Scientist: The target is an aspartyl protease from the TACK group, possibly a single domain of it: MVRCMGFAKAKFKVVGDKGSLEGTAIADTGSLMSVIDEILVDKLGLKYTGRALELTTLSGEEITSNEALINAFEVEGERLVSERVAICKLPNNVKEKLRAMGAHEQVIIGVITLEAAGLTVNPLKGRLEKVGWLTL

The starting minibinder is: GRMTLRELLLELREIAREYAREHPGDARRAVGFWVALAKAVMRDNAFDEEVPGEEAREFAREFLELLRAGRPDEVEDALEQYRRFLARRRQ

Here is the predicted structure of the unmutated complex.
């Protein structure tokens, strides 16, 4: 099956027990879950739930990951509390792609997070838009 | 053919997005309906469960019918159908 994938850059904030991280990340509508590199787990105090997950990377590689619960995930100012994300060691080729797109190397925003925040990707503009915004 | 629940959810998302585009005043409900279903599948760790293509198409038709009807119990109905579907697969 051929998927129609869209990418956009989005401002984000990830909040854990020990601290937070802000930046600009790629939002990838081909990924259901948001992904955070495992190097951030101890730095931010993220909490593993004990569940393992399988992911497919931007390059098409499958990676085993572990689920974590984060205190809050903000995307373009929309705050989601107690959000579940996938934690893995992102391969260097994935980090290089994210960097080449001008995005943070350690965070990928997935479609469940986007839709929960009321956002969608505009592939022609490469940016996020609010669902239902501007209805007056 | 067959597809995974991951693939089915992505197809349902496209249905919800098309509905939202056609009915902008109802867009947040349509997206929220999809999010509730997707979060249930996520909590069940069921993204990689496979579904027969005919059952997937039937579920997609029912999802669209529920969206169009707009009843207060639409999410509960969809979750109940999903739960029965999942239960059959794990016998």
């Amino acid at each position: 099956m051929v998927r129609c994938m869209g990418f956009a850059k989005a401002k984000f904030k990830v909040v854990g027990d020990k601290g937070s991280l802000e930046g600009t990340a790629i939002a990838d509508t081909g990924s259901l879950m948001s992904v955070i590199d495992e190097i951030l787990v101890d730095k931010l105090g993220l909490k593993y739930t004990g569940r393992a997950l399988e992911l497919t990377t931007l390059s098409g590689e499958e990676i085993t990951s572990n689920e974590a619960l984060i205190n809050a995930f903000e995307v373009e100012g929309e705050r989601l509390v107690s959000e579940r994300v996938a934690i893995c060691k992102l391969p260097n080729n994935v980090k290089e792609k994210l960097r080449a797109m001008g995005a943070h190397e350690q965070v990928i925003i997935g479609v469940i997070t986007l839709e929960a925040a009321g956002l969608t990707v505009n592939p022609l503009k490469g940016r996020l838009e609010k669902v239902g915004w501007l209805t007056l | 053919g067959r597809m995974t629940l991951r693939e089915l959810l992505l197809e349902l998302r496209e249905i919800a997005r098309e509905y939202a585009r056609e009915h902008p005043g109802d867009a947040r409900r349509a997206v929220g309906f999809w999010v509730a279903l997707a979060k249930a599948v996520m909590r069940d760790n069921a993204f990689d469960e496979e579904v027969p293509g005919e059952e997937a198409r039937e579920f997609a038709r029912e999802f669209l019918e529920l969206l169009r009807a707009g009843r207060p119990d639409e999410v509960e109905d969809a979750l109940e159908q999903y739960r029965r579907f999942l239960a059959r697969r794990r016998q």

Where do they meet?

Colleague: Mainly at the target's hydrophobic L32, M33, V111, I112 and A116, bordered by its charged R51, E83, R84 and E115. The binder covers these with its first two helices and the following loop. Every structure and change in binding here is computed rather than measured. Each mutant is compared with the parent, the best design so far, and its mutations carry forward only if it becomes the new parent.

Scientist: What happens with E11→D, A38→I and D48→A?

Colleague: The mutant scores far below the parent, with no reliable bound arrangement. Binder A38, in helix 2, sits against target I112, while the other two positions contribute little contact. Isoleucine may crowd that spot, though its effect isn't isolated.

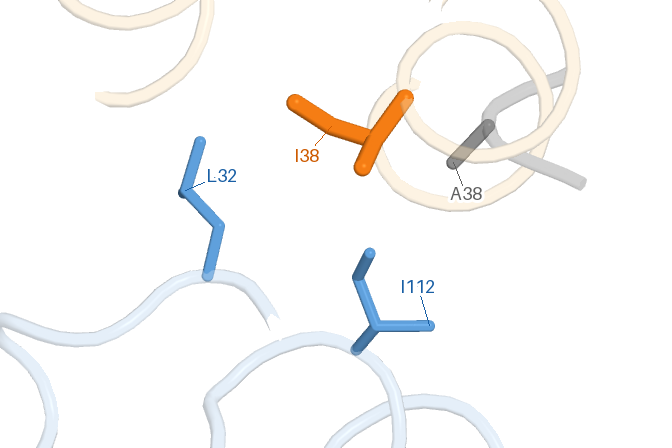
A38→I beside target L32 and I112, with the old side chain gray, the new one orange and target residues blue. Dashes in these pictures mark polar contacts in a single prediction; the text follows the consensus of the predictions, so the two can differ.

Scientist: And E7→I, P24→K and V35→A?

Colleague: They are predicted to be very harmful, leaving the binder's placement uncertain. Binder V35 rests on target E115 and A116, so alanine might leave a gap. But binder P24, which grazes target G132 and T135, changes too, as does the noncontacting E7.

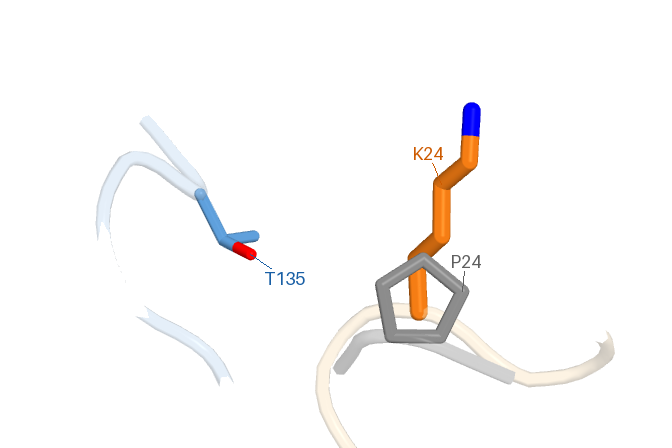
An overlay of P24→K near target T135.

Scientist: How about I15→E, D48→S and Q81→L?

Colleague: These are predicted to be harmless, with no gain either. Binder positions 15 and 81 make no lasting target contact, and loop position 48 only brushes target E54 as either residue.

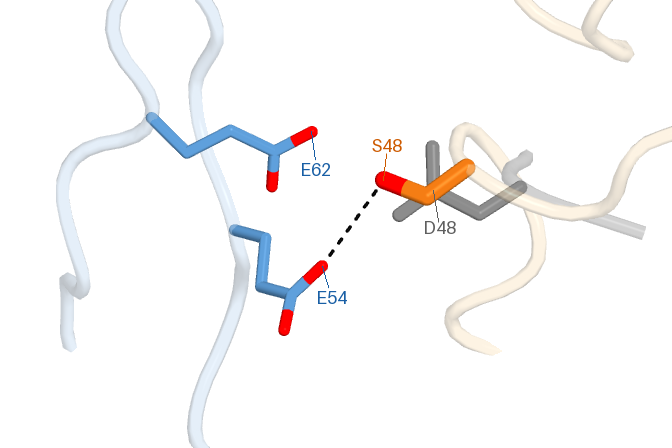
D48→S with target E54 and E62.

Scientist: What do E11→I, A38→M and R43→Q do?

Colleague: That mutant scores far below the parent and cannot be placed confidently. Again a larger residue replaces the alanine facing target I112, suggesting limited room. Binder R43, which has a backbone hydrogen bond with target R51 in the parent, also changes, so the cause stays open.

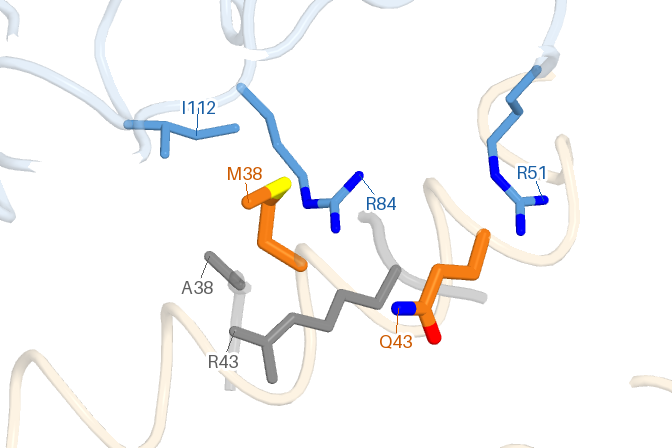
A38→M and R43→Q with target R51, R84 and I112.

Scientist: What about L10→M alone?

Colleague: It scores above the parent and replaces it. In helix 1, leucine touches only target L32, whereas methionine also reaches target R3 and V111. Its longer, flexible side chain probably fits this surface more fully while staying hydrophobic.

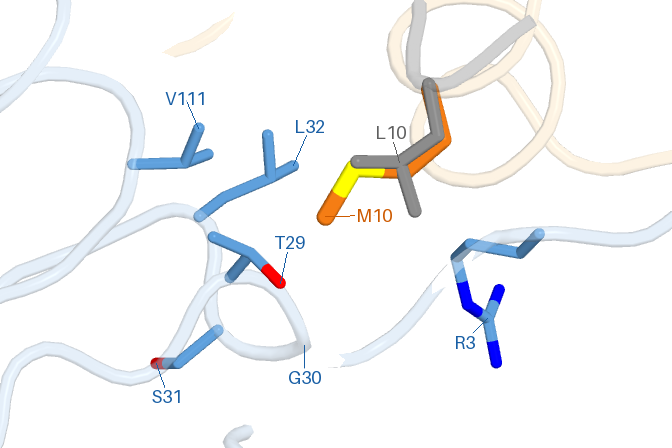
L10→M among target R3, L32 and V111.

Scientist: Then M42→Q, N45→S and D48→N?

Colleague: Together they are predicted to be helpful, giving a new parent. Binder Q42 keeps methionine's packing against target M33 and R84 and adds a backbone hydrogen bond with target R51. Binder S45 trades contacts with target A52 and L53 for another such bond to R51. Binder N48 settles against target E54, perhaps because two negative charges no longer meet. The credit can't be divided.

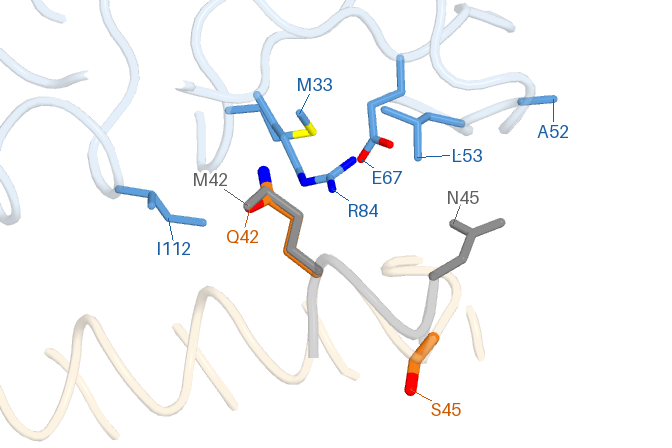
M42→Q and N45→S with target M33, A52, L53 and R84.

Scientist: How do R6→Q, R13→N and R43→W fare?

Colleague: The mutant scores below the parent. Binder position 6 loses its hydrogen bond to the backbone of target G30. Position 13 leaves target V111 and swaps a salt bridge with target E115 for a hydrogen bond. Binder W43 gains packing against target R84, apparently too little to compensate.

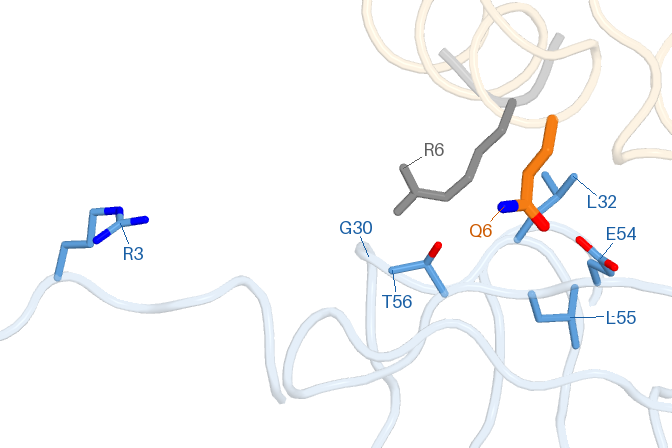
R6→Q near target G30 and L32.

Scientist: And V31→I?

Colleague: It scores level with the parent, so it isn't kept. The larger helix 2 side chain reaches target V131 as well as E115, but an added contact need not improve predicted binding.

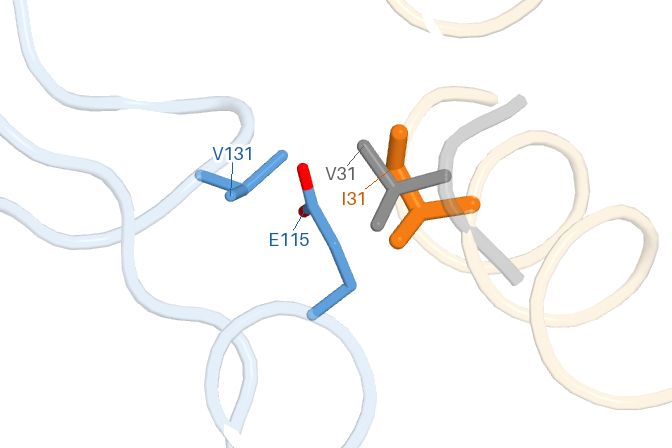
V31→I with target E115 and V131.

Scientist: What if V31→I comes with E14→R and R17→L?

Colleague: This combination scores above the parent and takes its place. Binder I31 again reaches target V131, L17 only grazes target T120 where arginine made a hydrogen bond, and position 14 loses its faint contact with the target's N-terminus. Since V31→I alone is neutral, the other mutations presumably matter, but the contacts don't show how.

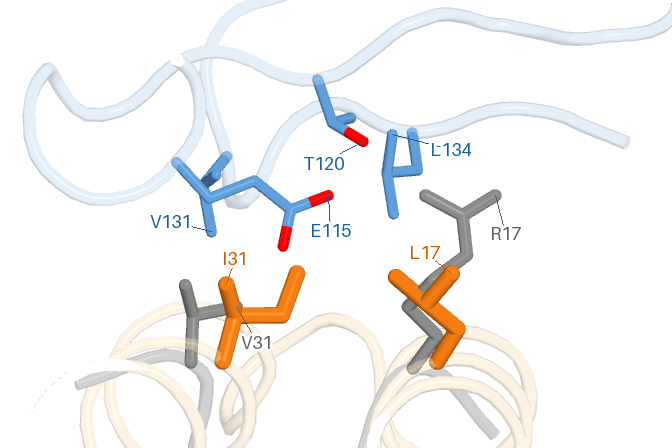
V31→I and R17→L with target E115, T120 and V131.

Scientist: What comes of R6→L, V35→W and N48→Q?

Colleague: They are predicted to be very harmful, and no dependable complex emerges. Tryptophan may be too bulky for valine's place against target E115 and A116. Leucine's side chain also cannot hydrogen-bond to target G30, and binder N48's fit against target E54 may suffer.

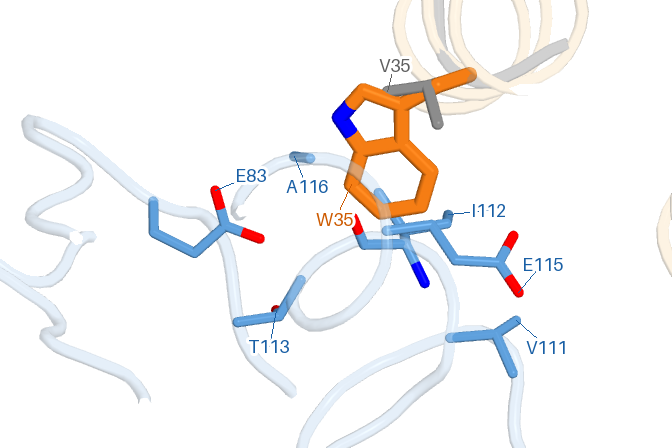
An overlay of V35→W among target I112, E115 and A116.

Scientist: And A46→S, N48→S and R57→E?

Colleague: The mutant scores about the same as the parent, which stays. Binder position 46 loses a glancing contact with target R51, position 48 loosens from target E54, and position 57, in helix 3, stays off the target. These loop contacts seem dispensable.

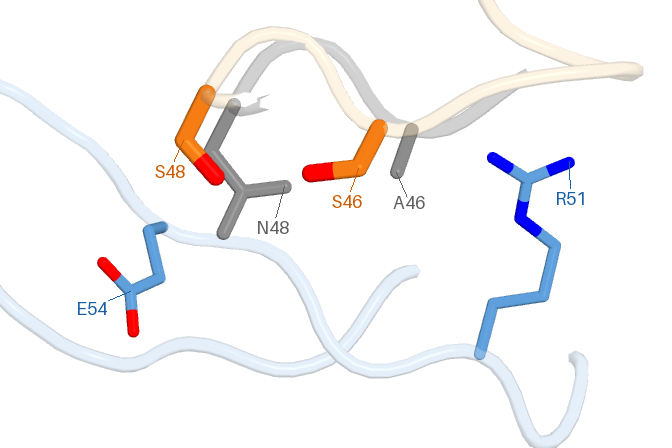
N48→S and A46→S with target R51 and E54.

Scientist: What does L17→E do?

Colleague: It scores far below the parent. A leucine that skims target T120 becomes a carboxylate near target E115, so repulsion is a plausible cause, one that neither arginine nor leucine would face. Other contacts go too, including binder I31 against target V131.

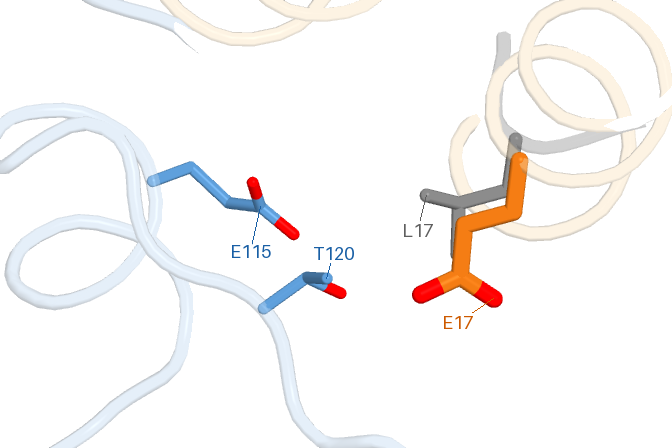
L17→E near target E115 and T120.

Scientist: How about K39→E, Q42→V and A46→E?

Colleague: The set is predicted to be very harmful, with no trustworthy placement. Binder K39 forms a salt bridge with target E83 and lies against I112, so reversing its charge probably turns attraction into repulsion. Valine may also fall short of target M33 and R84, while binder A46 has only a marginal contact to lose.

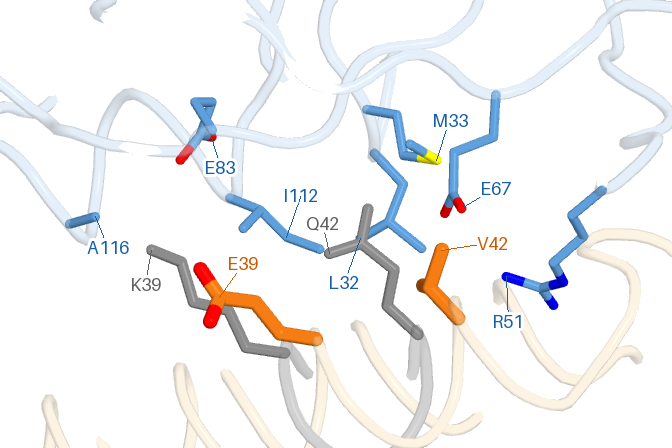
Q42→V and K39→E with target M33, R51, E83 and I112.

Scientist: And R21→E, R28→Y and Q42→T?

Colleague: This mutant scores below the parent. Binder T42 keeps the backbone bond with target R51 but loses target M33 and R84, which the longer glutamine and methionine can both reach. Binder position 21 also lets go of target L136. Those losses may outweigh binder Y28's closer contact with target V131.

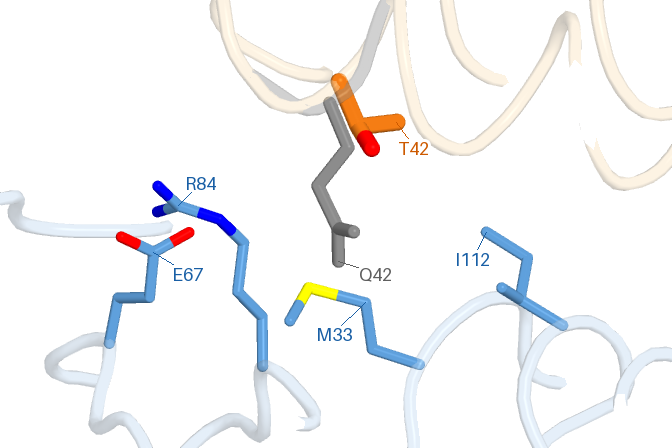
Q42→T with target M33 and R84.

Scientist: What about R13→Q?

Colleague: It is predicted to be harmful. Arginine lies against target V111 and pairs with E115. With glutamine the binder sits differently, and the new residue touches target R84 and I112, hydrogen-bonding to the R84 backbone. The result may therefore reflect the whole rearrangement.

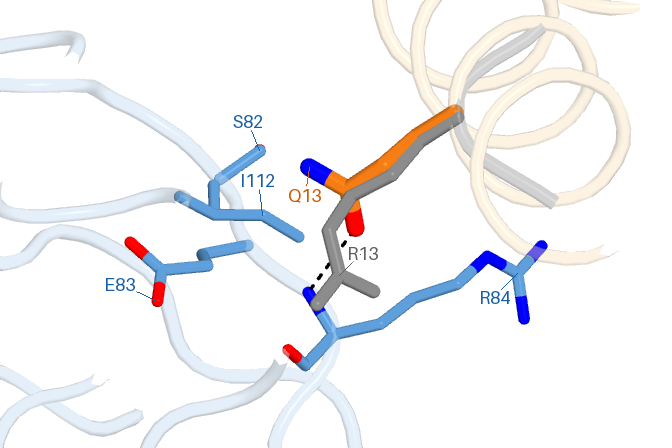
An overlay of R13→Q with target R84 and I112.

Scientist: What happens with L9→K, L17→V and F47→D?

Colleague: The mutant scores far below the parent, and its position on the target is unresolved. Binder L9 and F47 both cover target L32, with F47 also covering M33. Burying charges there is probably costly, though a contribution from binder V17 can't be excluded.

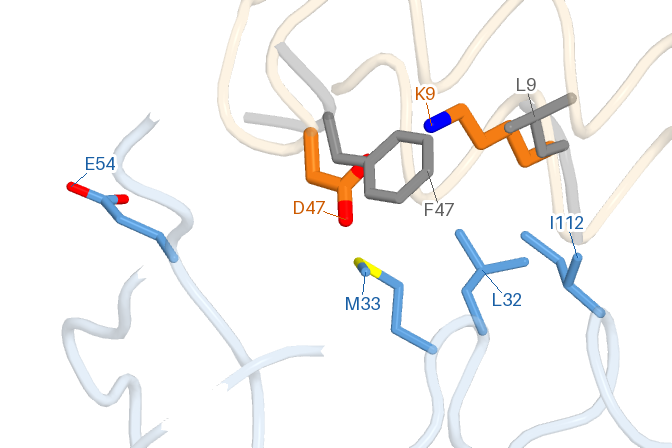
An overlay of F47→D and L9→K with target L32 and M33.

Scientist: And M10→S?

Colleague: That one is predicted to be very harmful. In this parent methionine lies against target G30 and L32, whereas small, polar serine makes no lasting contact. Binder R6, L9 and W34 each lose a contact too, suggesting that hydrophobic bulk here supports the surrounding interface.

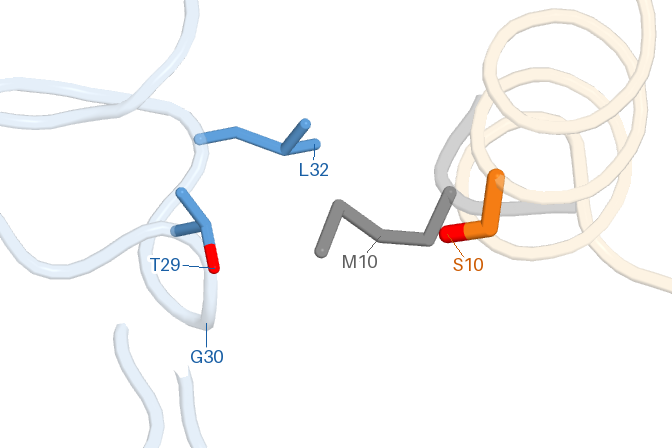
M10→S with target T29, G30 and L32.

Scientist: How does R13→D fare?

Colleague: It scores above the parent and becomes the new one. Aspartate gives up arginine's packing and salt bridge, and puts a negative charge near target E115. Elsewhere, binder W34 regains target E115 and binder R43 gains a backbone bond with target R51, while other hydrogen bonds disappear. These contacts don't explain the improvement.

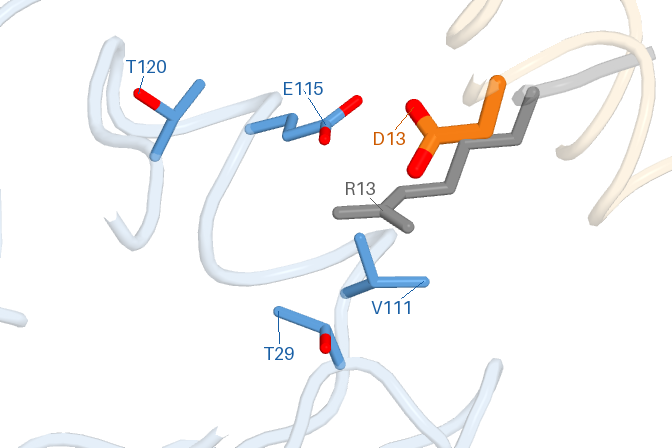
R13→D near target V111 and E115.

Scientist: What about R6→S?

Colleague: It is predicted to be harmful. Arginine lies along target L32, which serine scarcely reaches, and binder W34 loses its contact there too. The long side chain probably helps cover that leucine.

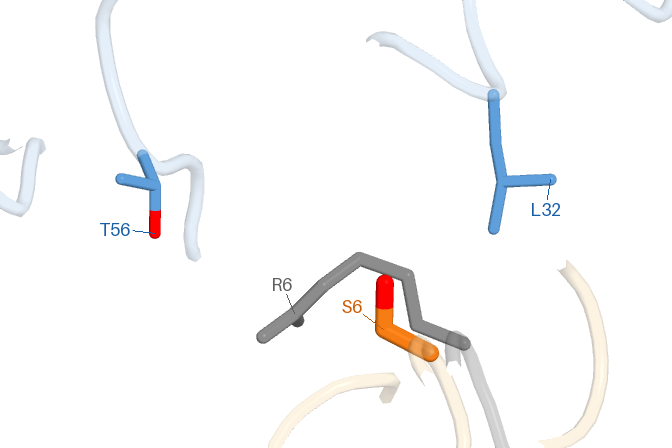
R6→S with target L32 and T56.

Scientist: Which design comes out best overall?

Colleague: The R13→D mutant, which also carries L10→M, E14→R, R17→L, V31→I, M42→Q, N45→S and D48→N. It scores far above the starting design, with a confidently predicted interface.

Its sequence is: GRMTLRELLMELDRIALEYAREHPGDARRAIGFWVALAKAVQRDSAFNEEVPGEEAREFAREFLELLRAGRPDEVEDALEQYRRFLARRRQ

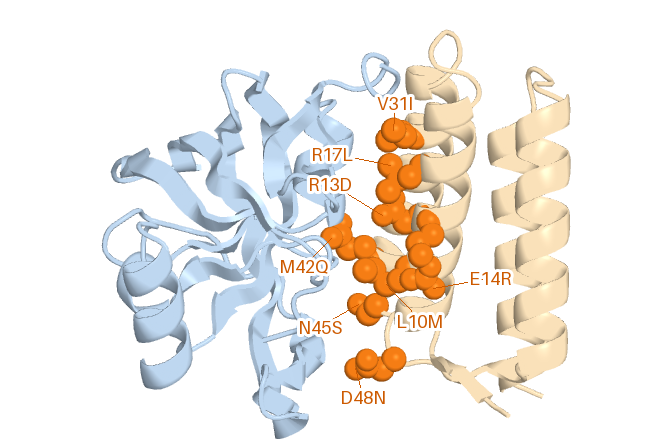
The final complex, with the target pale blue, the binder pale orange and side chains that differ from the start as orange spheres.

Scientist: So what does this target want from a binder?

Colleague: The predictions favor covering target L32, M33 and I112 with binder L9, M10, W34 and F47, assisted by the long R6. Single mutations support methionine at 10 and arginine at 6. Combined mutations suggest, less firmly, a small residue at 38, valine at 35, lysine at 39 facing target E83, and a side chain at 42 long enough to reach target R84. Binder position 48 accepts several small polar residues.

They disfavor serine at 6 or 10, glutamate at 17, and probably extra bulk at 35 or 38 and charges at 9 or 47. Near target E115, charge needs judging position by position: at binder 13, the predictions favor aspartate over arginine, and arginine over glutamine.